An arginine stood at the rim of the binding site, its positive charge beside a largely hydrophobic patch of helical surface. The site belonged to a DUF924 domain-containing protein from Woeseiaceae, the target for a 70-residue minibinder.

Target sequence: MNETTAADVLKFWFDDIEKVRWFKSDPDFDRELEERFGALLAAARNGELTDWCETASGYLALIIVLDQFSRNIFRGRADAFAADDQALQLTLDGIDKGIDEELTLEQRSFFYLPLRHAEDLVMQQLGLRKTRELNAAGYGSDKYALNHLQLIERFGRFPHRNRVLGRADTIEEAQYLADGSAGF

Starting binder: MRFTRRERRAAWARLERFAERYLRRMFDRRGLRGPYDPRRYARAMRTFRRAAGLLLGDDEDLRRLLRLAD

Here is the predicted structure of the unmutated complex.
Amino acid sequence: MNETTAADVLKFWFDDIEKVRWFKSDPDFDRELEERFGALLAAARNGELTDWCETASGYLALIIVLDQFSRNIFRGRADAFAADDQALQLTLDGIDKGIDEELTLEQRSFFYLPLRHAEDLVMQQLGLRKTRELNAAGYGSDKYALNHLQLIERFGRFPHRNRVLGRADTIEEAQYLADGSAGF
Amino acid sequence: MRFTRRERRAAWARLERFAERYLRRMFDRRGLRGPYDPRRYARAMRTFRRAAGLLLGDDEDLRRLLRLAD
């Protein structure tokens, strides 16, 4: 019996790896994640891990698998974003039920990431609100949340995803991408 | 409070019209959420309304939402 548990995911993500790896492009780390968690991600996407939602920890672990592991395992492909709506529904349901209030501030920051990843103005606004609640409690800053919201206000979507998703740039998006201003 | 109940109801109606235009664009033009499907569209609209409702009690959040509706 070698099934990966929600506790295994949280230990790996918050305790075992260095936090600099969370958002850094690293092909070796991506391969490590695929080898260790690729089957788990497939099961999560297929709706096979809904029992993880019986605890706040399991709820968070499932969101991390769907939202974060997807981005490592499918880096550079449209599949990196394919579970975003599923993760977003978990985040919204969890906020409605108060699940996020049971988590540490650092854990909550990952609980809310699906909001920041949504190409939707209202989700971005809620994400900024939740980020600022963390900031008021002493955790993090609103720099990236505000930047993401401003992109959605301006373009309605994230221009950096256009090539991977097979979307043609608008003239305004092409200018923005050419300016290199996305390097926040 | 800077917004009356009547003003909030009017703002909500504007947000719903915005949501319908926005989501229709996202399904129709680029397939960002896939081909149009009434069930997926209805689910996306319910999700939008839920998130907007979570924001409704704060005047600054409401002002920002109203800017989006313009």

That arginine was the target's R129, and the patch included L92, I95, V122, M123 and L126. The binder laid its second helix across the patch, while its first helix met the loop carrying E119 and D120 and its third lay by L121, V122 and Q125. Residues numbered above 70 are always the target's.

Every structure and change in binding described here was predicted by computation, and none was observed in an experiment. Each step mutated the reference, the best design up to that point, and was compared with it.

## Step 1: T47->N

T47->N, in the binder's second helix, ranked better and was kept. Asparagine preserved threonine's hydrogen bond to the target's Q89 and its contact with M123. The differences lay elsewhere: binder A51 gained contact with V122 and L126, and binder L32 formed a backbone hydrogen bond to R157. The benefit may have come from a small shift in how the binder sat.

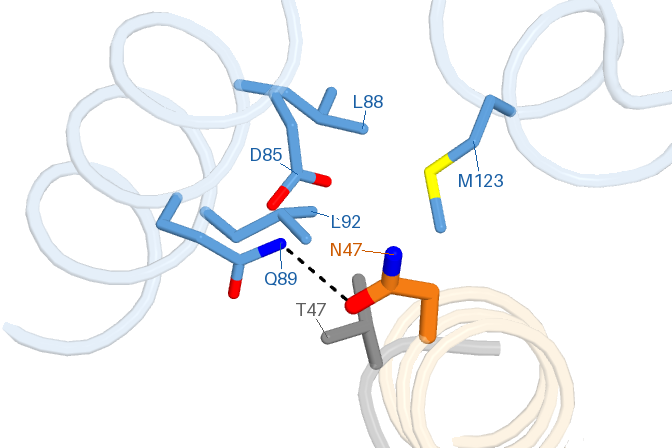
T47->N near the target's Q89, L92 and M123, with the old side chain gray, the new one orange and target residues blue. In every panel, a dashed line is a polar contact in that particular model; the discussion ignores those that don't recur across predictions.

## Step 2: R43->Q

With R43->Q, one turn earlier in that helix, the binder was predicted to bind more tightly. Arginine had formed a salt bridge with the target's D85; glutamine instead hydrogen-bonded to Q89, and binder N47 gained contact with L92. Amides can both donate and accept hydrogen bonds, which plausibly made them good partners for Q89. The mutation joined the reference.

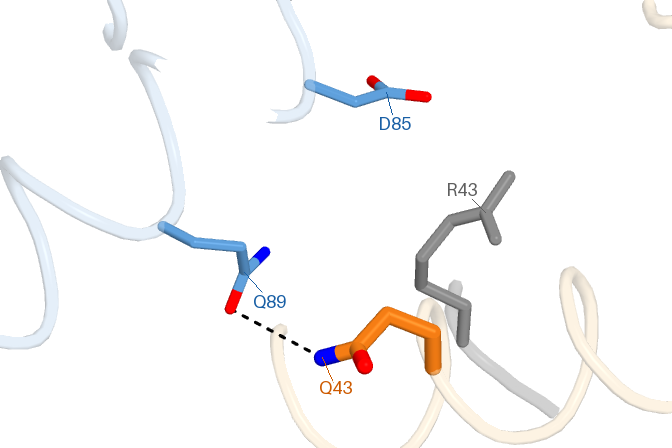
R43->Q with the target's D85 and Q89.

## Step 3: R50->F

R50->F, also in the second helix, ranked better and was carried forward. Arginine had made salt bridges with the target's D93 and D96 and hydrogen bonds to Q89 and the L92 backbone. Phenylalanine gave these up and rested against L92, I95 and D96. Exposed salt bridges often contribute little because water competes for the charges, so covering hydrophobic surface was probably worth more.

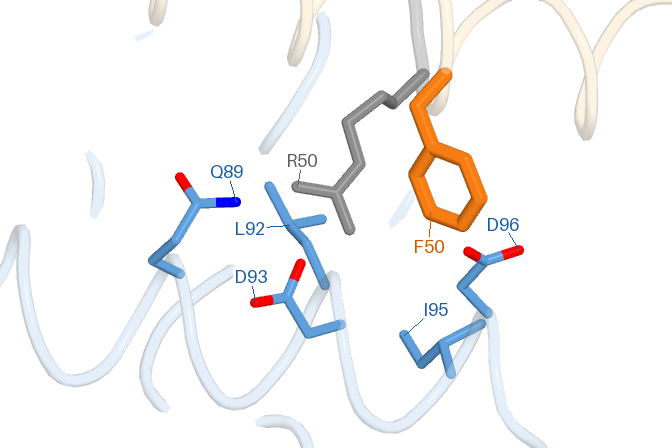
R50->F among the target's Q89, L92, D93, I95 and D96.

## Step 4: F48->T

The design carrying F48->T was predicted to bind more weakly, and the reference stayed unchanged. Both side chains reached from the second helix to the target's V122, and no contact was lost outright. Threonine is smaller, more polar and less at home in a helix, so it presumably covered the valine less well.

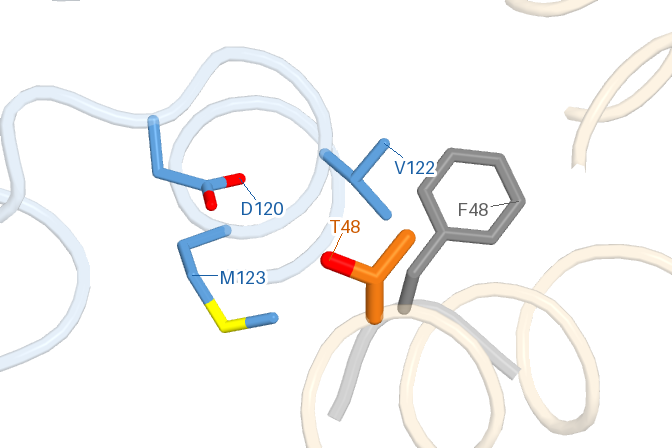
F48->T beside the target's D120, V122 and M123.

## Step 5: F18->L and M26->L

Together, F18->L and M26->L in the first helix ranked better, and both were kept. F18 had only grazed the target's L121, and L18 made no lasting contact. M26 had brushed E119 and D120, whereas L26 settled against D120. Binder Y22 also gained hydrogen bonds to D120 and the V122 backbone, and shifted its packing from L121 to V122. A snugger fit around this loop may explain the result, though neither mutation could be credited alone.

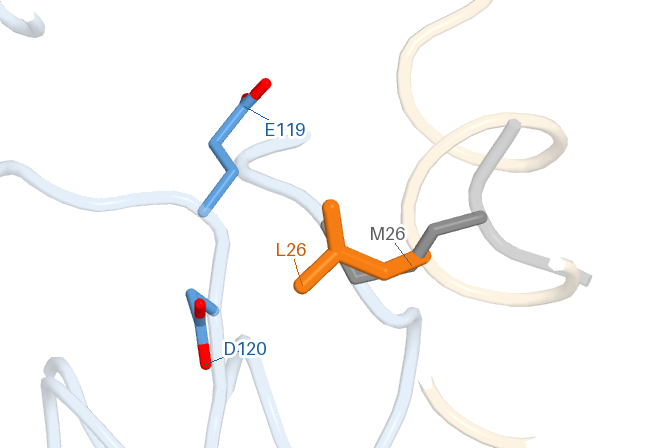
M26->L with the target's E119 and D120.

## Step 6: F48->Y and R64->V

Pairing F48->Y with R64->V gave a design that ranked far worse and was dropped. Tyrosine still met the target's V122. In the third helix, valine kept arginine's contact with Q125 but no longer reached L149. Binder A51 also lost L126, and L55 lost R129. An awkwardly placed hydroxyl, the shorter side chain at 64, or both could have unsettled the interface.

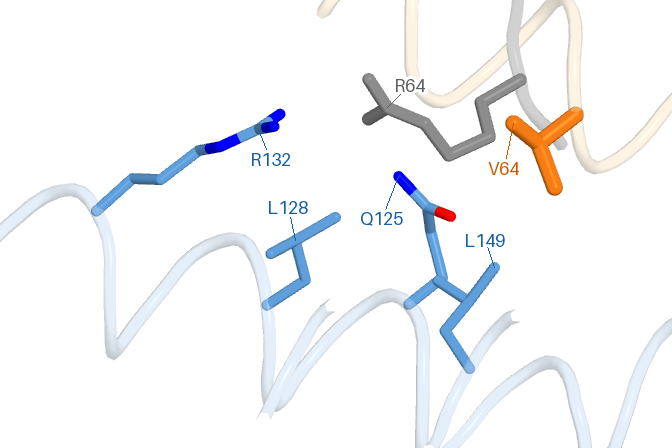
R64->V near the target's Q125, L128, R132 and L149.

## Step 7: R29->K and R30->E

Binding was predicted to weaken with R29->K and R30->E in the first helix, so neither was retained. R29 had lain against the target's G156 and made a backbone hydrogen bond to R157, while R30 had paired with D85 and touched E119. Neither replacement held on to the target. Glutamate may also have been repelled by those acidic residues, but the two mutations' effects could not be separated.

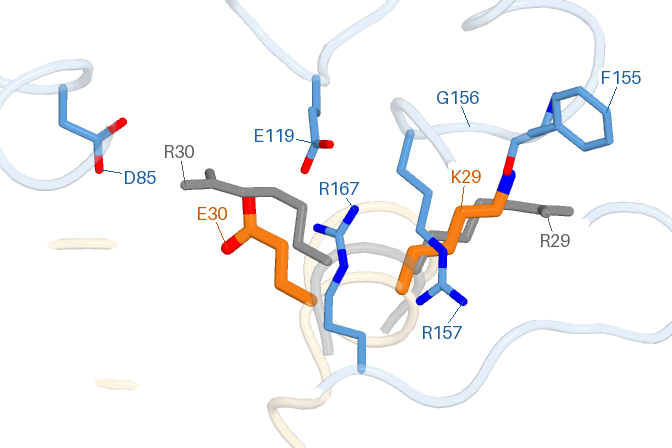
R29->K and R30->E with the target's D85, E119, G156 and R157.

## Step 8: D61->A

D61->A, in the third helix, ranked worse and was set aside. Aspartate had formed a salt bridge with the target's R129, whereas alanine merely touched Q125, and binder A51 lost contact with L126. Unlike the charge pairs given up at 43 and 50, this one seemed worth having.

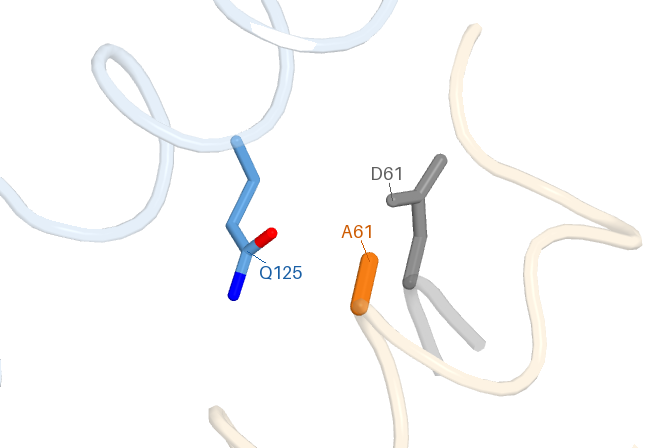
D61->A near the target's Q125, with the old binder laid onto the new pose.

## Step 9: L55->W

L55->W, in the second helix, was predicted to bind far more weakly and was discarded. Leucine had fitted against the target's Q125, L126 and R129. With tryptophan, the binder could not be placed reliably on the target. The likeliest inference was that the bulky ring system did not fit the space.

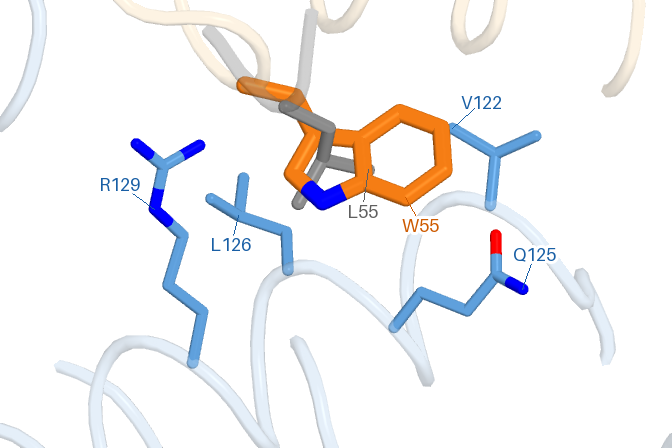
L55->W with the target's V122, Q125, L126 and R129.

## Step 10: R30->Q and G57->D

The combination of R30->Q and G57->D ranked better and became the reference. Glutamine at 30 gave up the salt bridge to the target's D85 and only skimmed E119. At the end of the second helix, where glycine had made no regular contact, aspartate formed a salt bridge with R129. That pairing was a plausible source of the gain, although it was never tested alone.

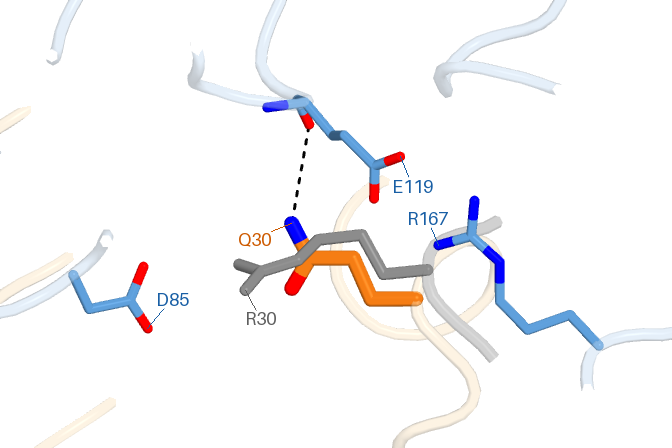
R30->Q near the target's D85, E119 and R167.

## Step 11: D61->A

Tried with D57 now present, D61->A was again predicted to bind more weakly and was not kept. Alanine once more traded the salt bridge with the target's R129 for contact with Q125, and binder A51 again lost L126. D57 apparently could not stand in for D61.

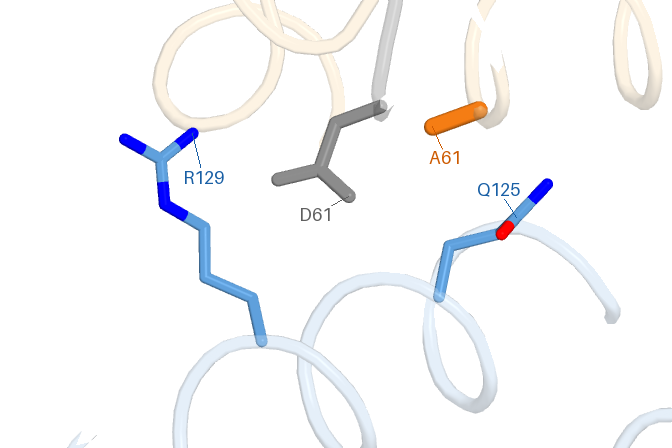
D61->A with the target's Q125 and R129.

## Step 12: Q30->R and L68->G

Q30->R with L68->G ranked worse, leaving the reference as it was. Arginine restored the salt bridge to the target's D85. In the third helix, L68 had lightly touched L121 and V122, and glycine kept only a faint contact with L121. Glycine tends to destabilize helices, which may have mattered, but the returning arginine could also have contributed.

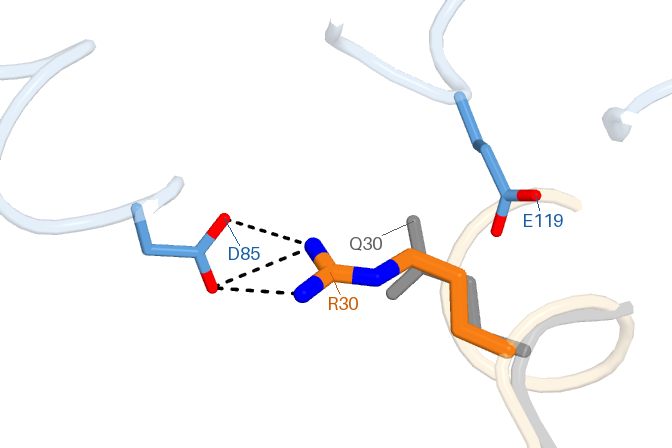
Q30->R with the target's D85 and E119.

## Step 13: L54->V

L54->V, in the second helix, ranked about the same and was not adopted. Valine kept leucine's contact with the target's L126, although the backbone hydrogen bond to R129 disappeared. A smaller hydrophobic side chain seemed sufficient here.

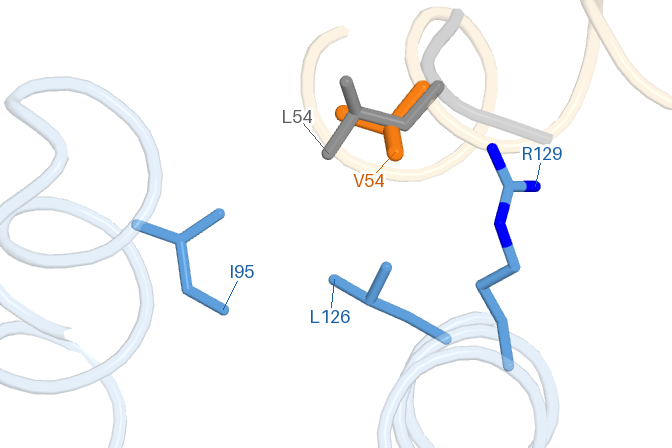
L54->V beside the target's I95, L126 and R129.

## Step 14: N47->F and A51->S

With N47->F and A51->S, both in the second helix, predicted binding was far weaker, and the pair was rejected. N47 had hydrogen-bonded to the target's Q89 and touched L92, while A51 had nestled against M123 and L126. The mutant had no dependable bound arrangement. Either a large ring in place of the amide or a hydroxyl against hydrophobic surface could have been responsible.

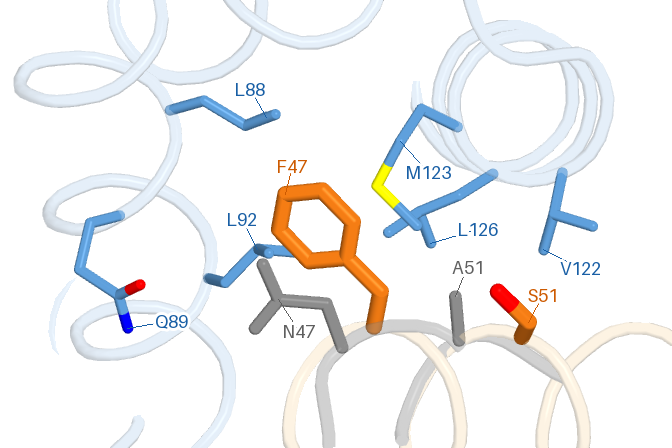
N47->F and A51->S with the target's Q89, L92, M123 and L126.

## Step 15: L23->V

L23->V, in the first helix, left predicted binding essentially unchanged, and the reference kept its leucine. Neither side chain engaged the target consistently, which fitted the neutral result.

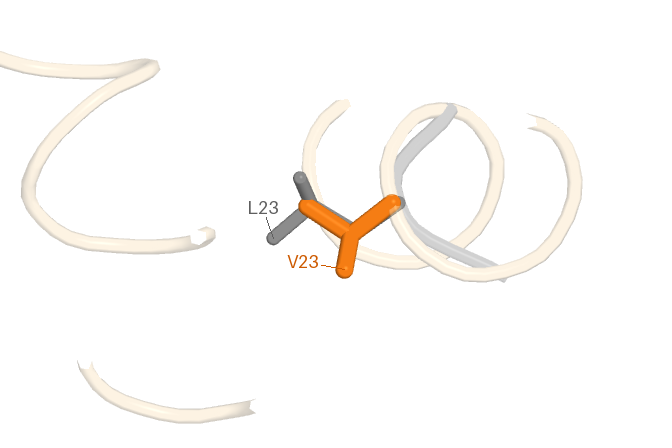
L23->V, with no target residue close enough to be drawn.

## Step 16: F48->T

Repeated on the current reference, F48->T ranked far worse and was dropped. Phenylalanine had pressed against the target's V122, whereas threonine now only grazed V122 and M123. As in step 4, the small polar side chain appeared to be a poor substitute for the ring.

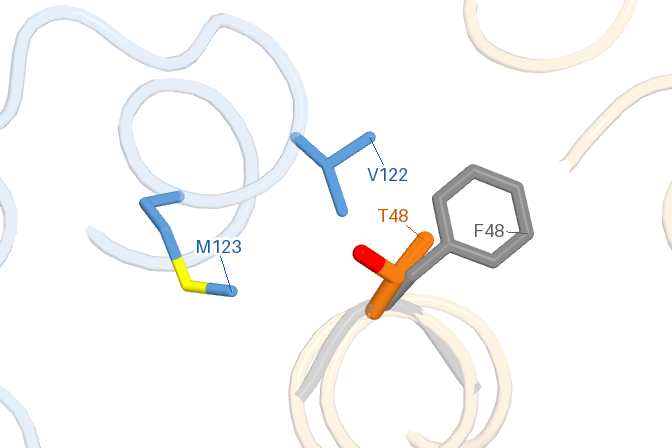
F48->T with the target's V122 and M123.

## The final design

The best design was the one from step 10, carrying F18->L, M26->L, R30->Q, R43->Q, T47->N, R50->F and G57->D. It ranked far better than the start, and its interface was predicted with confidence.

Final binder: MRFTRRERRAAWARLERLAERYLRRLFDRQGLRGPYDPRRYAQAMRNFRFAAGLLLDDDEDLRRLLRLAD

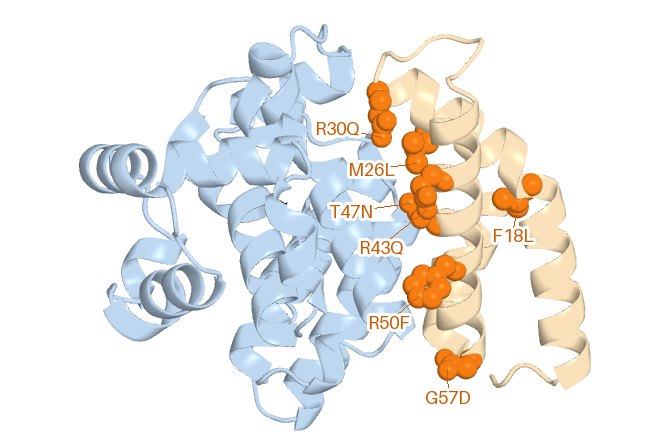
The whole final complex, with the target pale blue, the binder pale orange and side chains that differ from the start as orange spheres.

## What the target wanted

The predictions favored a closely fitted hydrophobic face on the binder's second helix: phenylalanine at 48 against the target's V122, phenylalanine at 50 over L92 and I95, and leucine at 55 by Q125 and R129. Alanine at 51 sat against M123 and L126, and position 54 accepted leucine or valine.

Around that face, they favored amides at binder positions 43 and 47 for Q89, and acidic side chains for R129, with firmer evidence for D61 than for D57. Binder Y22 and L26 held the region around D120, R29 met G156 and R157, and R64 reached Q125, L149 and E153, though none of these was tested alone.

The predictions argued against threonine at 48, tryptophan at 55 and alanine at 61. They also disfavored four pairs whose members could not be judged separately: Y48 with V64, K29 with E30, R30 with G68, and F47 with S51. Salt bridges were not equally valuable, since those from 43 and 50 were replaced with a predicted gain, while the one from 61 to R129 appeared worth preserving.